Interviewer: The target is the FAD assembly factor SdhE from an Alphaproteobacteria bacterium: MTANDRPDLERRRKRLRYGSWHRGMREVDLVLGRFADAHLDGFGERELDQFERILAHGDPDLYAWICGRQPLPAELDNDVMELIMNFKFAVHGTENK

The starting design is a 63-residue minibinder: SMSEEEVRELFESFAREAKEAGMSEEEFQEALAQLRRILASQGIQEARAYSRFVIRQARRAAQ

What does the site look like?

Designer: It is mostly helical. The target offers A38, H39, G42 and F43, the charged R46 and E47, a stretch from D79 to K88, and residues near its N-terminus. Every structure and binding effect here is a computer prediction, not a measurement. The starting design, which has no reliably modelled position on the target, is our initial template, meaning the best design so far, on which each variant is built.

Interviewer: What comes of E46K+R60K, in the binder's third helix?

Designer: That variant is predicted to bind more weakly. One swap reverses a charge and the other keeps a positive one. Neither design has a dependable pose, so contacts cannot explain the loss.

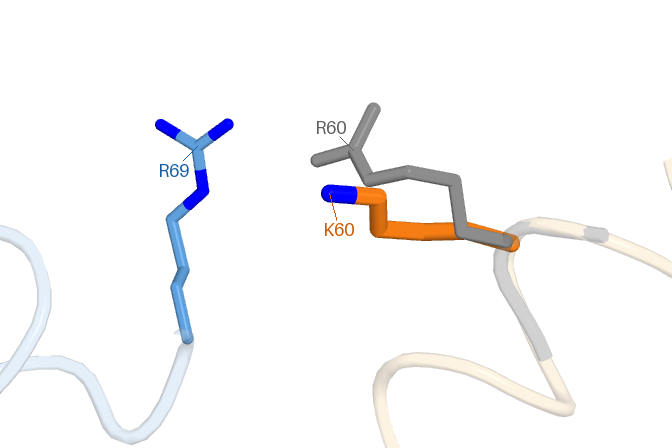
R60K is shown near target R69, with the old binder laid onto the new pose, the old side chain gray, the new one orange and the target blue. Only one of the repeated predictions is pictured each time, with dashes for its possible hydrogen bonds; the text follows the consensus of the predictions, so the two can differ.

Interviewer: And Q34Y, in the second helix?

Designer: Predicted affinity is lower. An amide becomes a larger aromatic side chain, and the binder's placement stays uncertain.

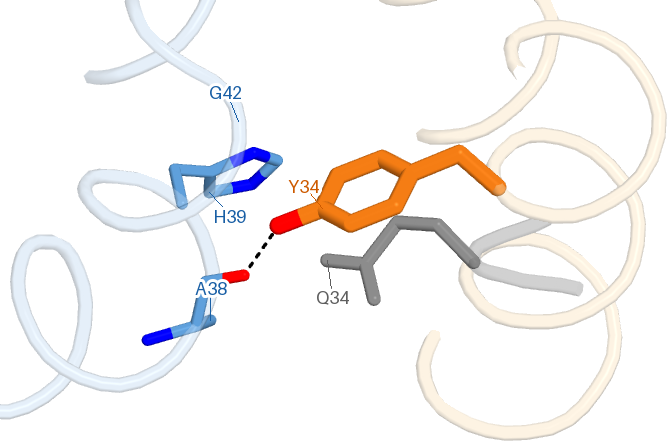
Q34Y appears with target A38, H39 and G42.

Interviewer: How about Q42N+R52H+R56Q, across both of those helices?

Designer: It is a poorer predicted binder. It shortens an amide and removes two arginines, but without a trustworthy pose or separate swaps, I cannot assign blame.

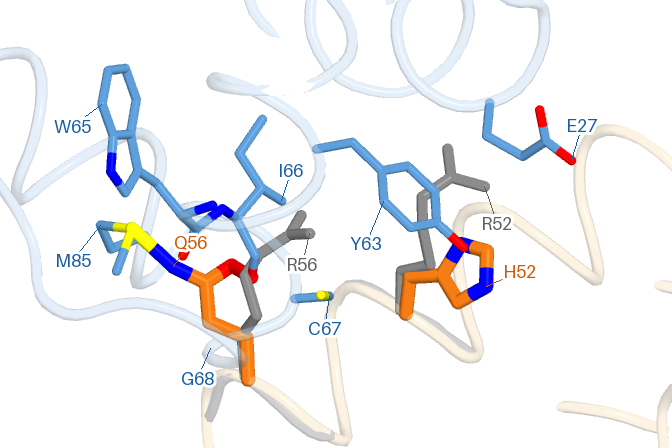
R56Q and R52H are shown with target residues including E27, Y63 and W65, the old binder laid onto the new pose.

Interviewer: What does R56K+Q57W do?

Designer: The pair is predicted to weaken binding. The third helix keeps its charge and gains a bulky ring, yet still finds no definite place on the target.

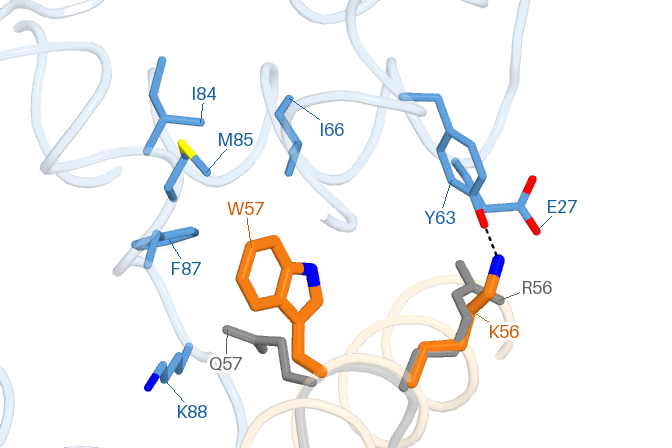
Q57W and R56K are shown with target residues including Y63, I66 and F87, the old binder laid onto the new pose.

Interviewer: Back at binder position 34, what about Q34N?

Designer: Predicted affinity is about the same, so the template stays. Asparagine keeps the amide on a shorter side chain, and the pose remains unresolved.

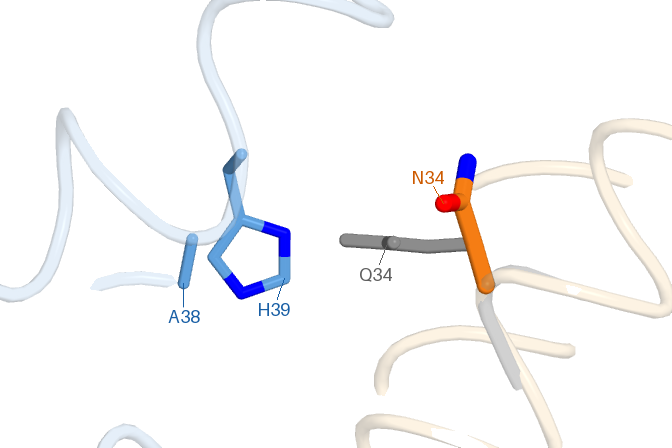
Q34N appears beside target A38 and H39.

Interviewer: And R60P, near the end of the third helix?

Designer: This one is predicted to bind more weakly. Proline removes a positive charge and tends to disrupt helices. Either might matter, though there are no reliable contacts to consult.

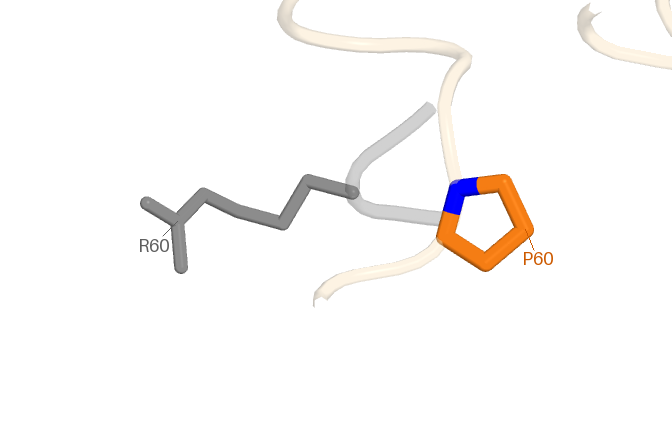
R60P is shown with the old binder laid onto the new pose and no target residue near enough to draw.

Interviewer: How does E26D+E46I fare?

Designer: Its predicted affinity is lower. An acid in the second helix gets shorter and one in the third becomes hydrophobic, with the docking still in doubt.

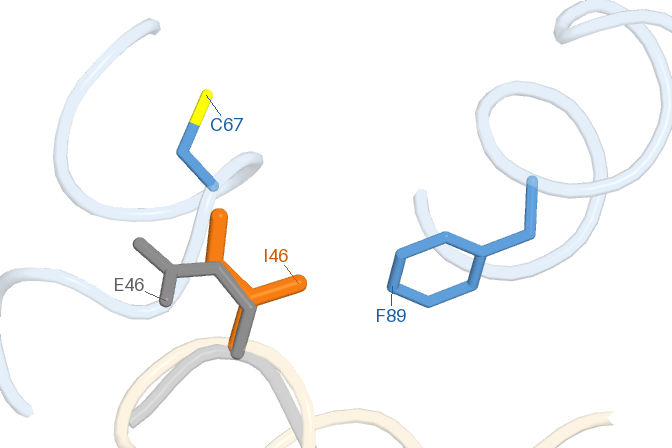
E46I is shown with target C67 and F89, the old binder laid onto the new pose.

Interviewer: And E46I alone?

Designer: It too is predicted to weaken binding, so a loss does not require E26D. Isoleucine's side chain cannot hydrogen bond, but no firm pose tells us whether that is the cause.

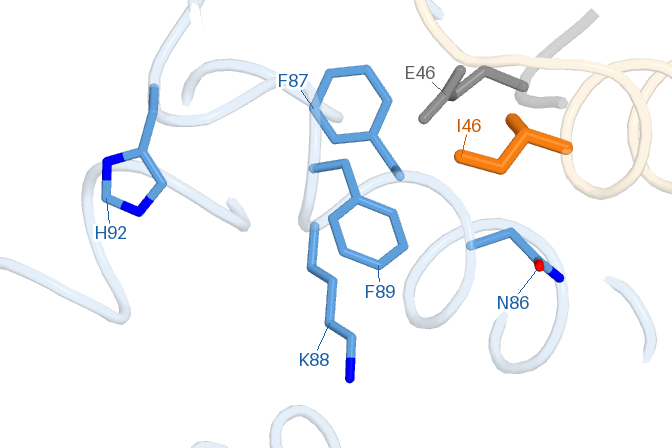
E46I appears with target N86, F87, K88, F89 and H92.

Interviewer: What happens with R60E?

Designer: The variant is a poorer predicted binder, again with no settled pose. Lysine, proline and glutamate all fall short here, which suggests that arginine offers something beyond its charge.

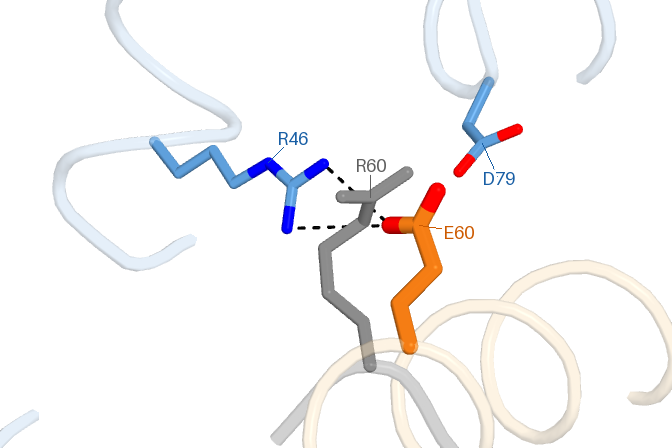
R60E is shown with target R46 and D79.

Interviewer: What about Y50L, in the third helix?

Designer: It is predicted to bind more tightly and becomes the template. The binder now has a well-defined pose, with its L50 resting against target H39. The smaller, nonpolar leucine may let the helix settle where tyrosine does not fit.

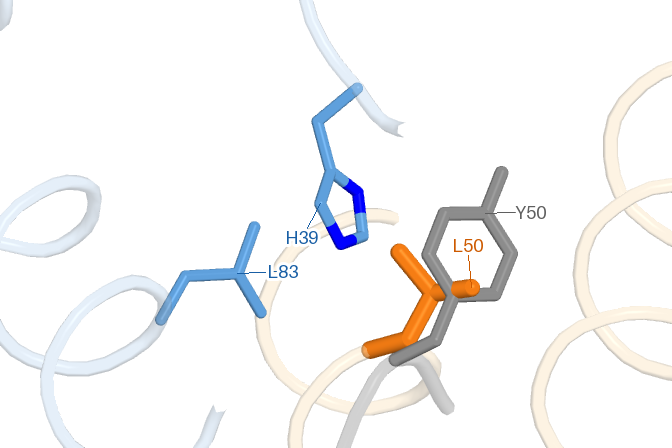
Y50L appears with target H39 and L83.

Interviewer: On that template, what does Q42F do?

Designer: Predicted affinity is lower. Binder Q42, in the second helix, lies against target F87 and K88 and hydrogen bonds to the K88 backbone. Phenylalanine cannot make that bond, which may be why the pose becomes uncertain again.

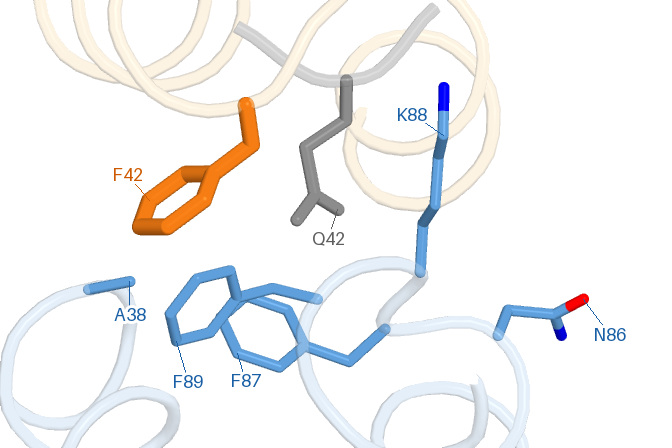
Q42F is shown with target A38, N86, F87, K88 and F89.

Interviewer: And R60N?

Designer: That swap is predicted to weaken binding greatly. Binder R60 forms a salt bridge with target D79 and leans on target R46 despite their like charges. With asparagine, no clear pose remains. Arginine's reach and flat, charged tip may both count, which would fit the loss with lysine too.

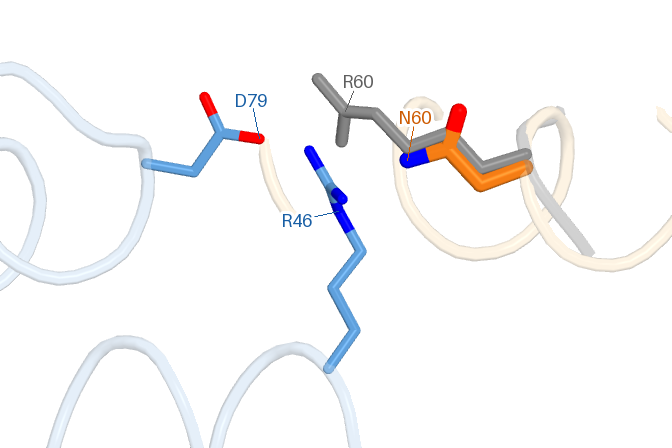
R60N is shown with target R46 and D79, the variant laid onto the earlier design's pose.

Interviewer: How does E30R+S41E fare, in the second helix?

Designer: It is predicted to bind far more tightly, and both swaps enter the template. Neither old residue has a lasting contact with the target. The new R30 forms a salt bridge with target D5, while binder E41 stays unengaged. Offering that aspartate a positive partner in place of another acid is a plausible explanation, but neither swap is tested alone.

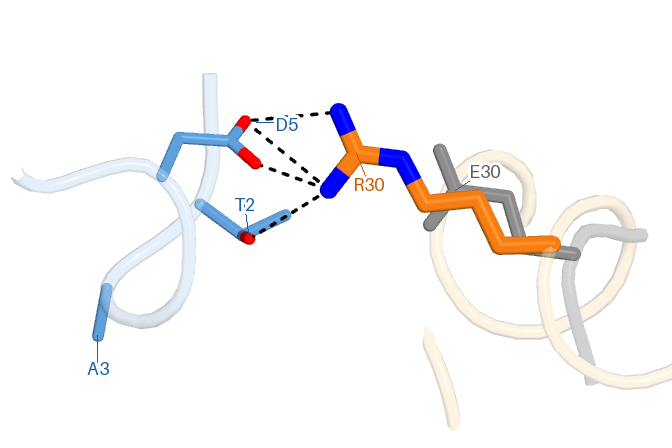
E30R appears with target T2, A3 and D5.

Interviewer: What comes of Q34Y+E46Q+Q57R?

Designer: Predicted affinity is higher, making this the template. Binder Q34 hydrogen bonds to the backbone of target A38, whereas Y34 bonds to target H39 and lies against H39 and G42. Binder Q46 keeps the glutamate's packing with target K88 and adds a hydrogen bond to the target's N86 backbone. Binder R57 keeps a bond to the backbone of target G42 and turns a hydrogen bond with target E47 into a salt bridge. Elsewhere, binder L50 loses touch with target H39, and binder F53 with target V80.

Q34Y alone lowers predicted affinity in the starting design. It may need an established pose to help, or its companions may carry it.

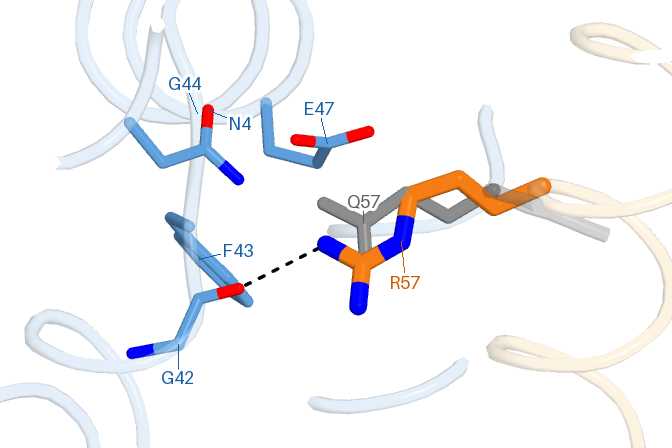
Q57R is shown with target N4, G42, F43, G44 and E47.

Interviewer: And R52Y+F53Y, in the third helix?

Designer: That is a much poorer predicted binder. Binder R52 has a salt bridge with target E82, while Y52 holds no consistent contact. Binder F53 nestles against target F43, E47, D79 and L83; Y53 gains a hydrogen bond to E47 but loses F43. The missing bridge, the altered packing or both could be responsible.

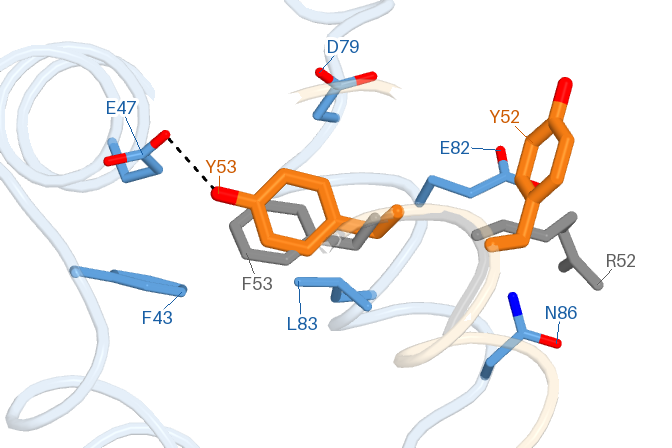
F53Y and R52Y appear with target F43, E47, D79, E82, L83 and N86.

Interviewer: What does Q46W do?

Designer: It is predicted to bind far more weakly. The glutamine bonds to the backbone of target N86 and touches target K88, while tryptophan leaves the binder without a convincing pose. With lysine and isoleucine also unfavorable in the starting design, I infer that this position suits a modest polar group such as an amide.

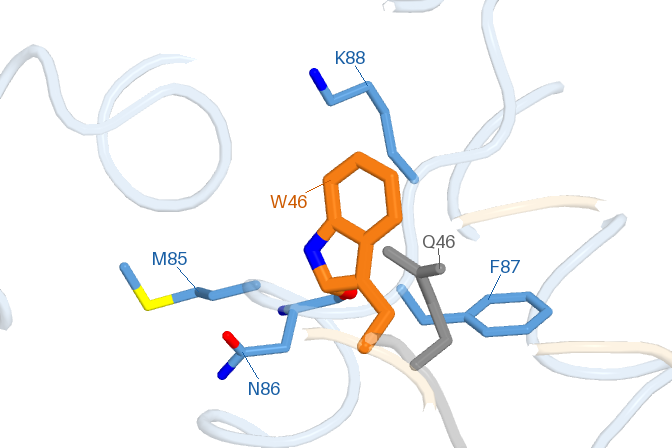
Q46W is shown with target M85, N86, F87 and K88.

Interviewer: How about F53M?

Designer: The swap is predicted to strengthen binding and joins the template. Methionine keeps the packing with target F43, E47 and D79, though not L83. Elsewhere, binder Y34 gains a hydrogen bond to the backbone of target H39, binder Q46 bonds to that histidine too, and binder I38 meets target A38. Packing is lost between binder Q46 and target K88, and between binder A49 and target N86. A flexible chain in place of a rigid ring may let both helices reseat.

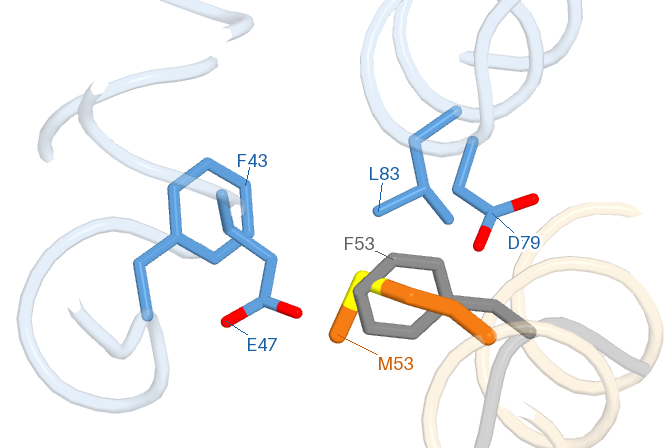
F53M appears with target F43, E47, D79 and L83.

Interviewer: And Q42W?

Designer: Predicted affinity is essentially unchanged, so the template keeps Q42. Tryptophan gives up the packing and backbone bond with target K88 and spreads over target R34, A38, F87, A90 and V91. Binder A49 regains target N86, but binder R30 loses its bridge to target D5, and binder Q46 its bond to the N86 backbone. The broader packing may just offset the lost polar contacts, as phenylalanine apparently cannot on the earlier template.

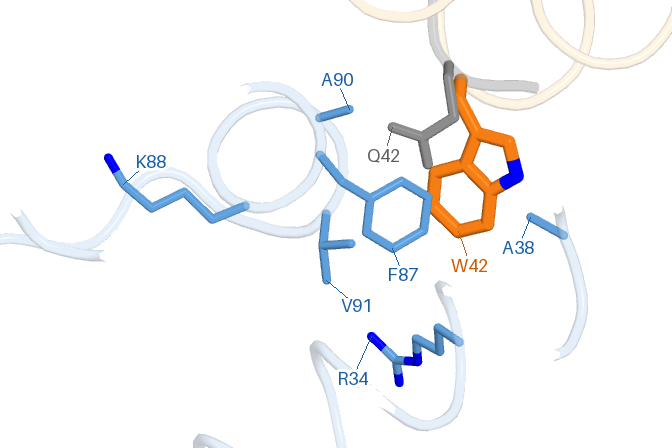
Q42W is shown with target R34, A38, F87, K88, A90 and V91.

Interviewer: Which design is best overall?

Designer: The one carrying E30R+Q34Y+S41E+E46Q+Y50L+F53M+Q57R. It is predicted to bind far more tightly than the start, with a confidently modelled interface. Its sequence is: SMSEEEVRELFESFAREAKEAGMSEEEFQRALAYLRRILAEQGIQQARALSRMVIRRARRAAQ

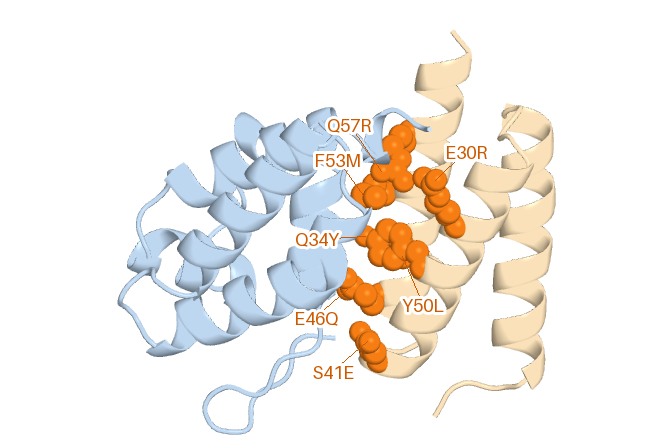
The whole final complex is shown with the target pale blue, the binder pale orange and the side chains that differ from the start as orange spheres.

Interviewer: So what does this target want from a binder?

Designer: The predictions favor arginines facing its acids. Binder R30 pairs with target D5, binder R52 with target E82, binder R56 with target D79 and E82, and binder R57 and R60 with target E47 in the final model.

They also favor hydrogen bonding side chains that pack closely. Binder Y34 and Q46 both engage target H39. The target's backbone offers further partners: A38 for binder R37, K88 for binder Q42, and L83 and N86 for binder Q46. Among the binder's nonpolar residues, I38 covers target A38 and H39, methionine is preferred to phenylalanine at 53, and leucine to tyrosine at 50, even though L50's contact with target H39 does not persist.

On the binder, the predictions argue against replacing R60, putting lysine, isoleucine or tryptophan at 46, using phenylalanine at 42, or placing tyrosines at 52 and 53 together.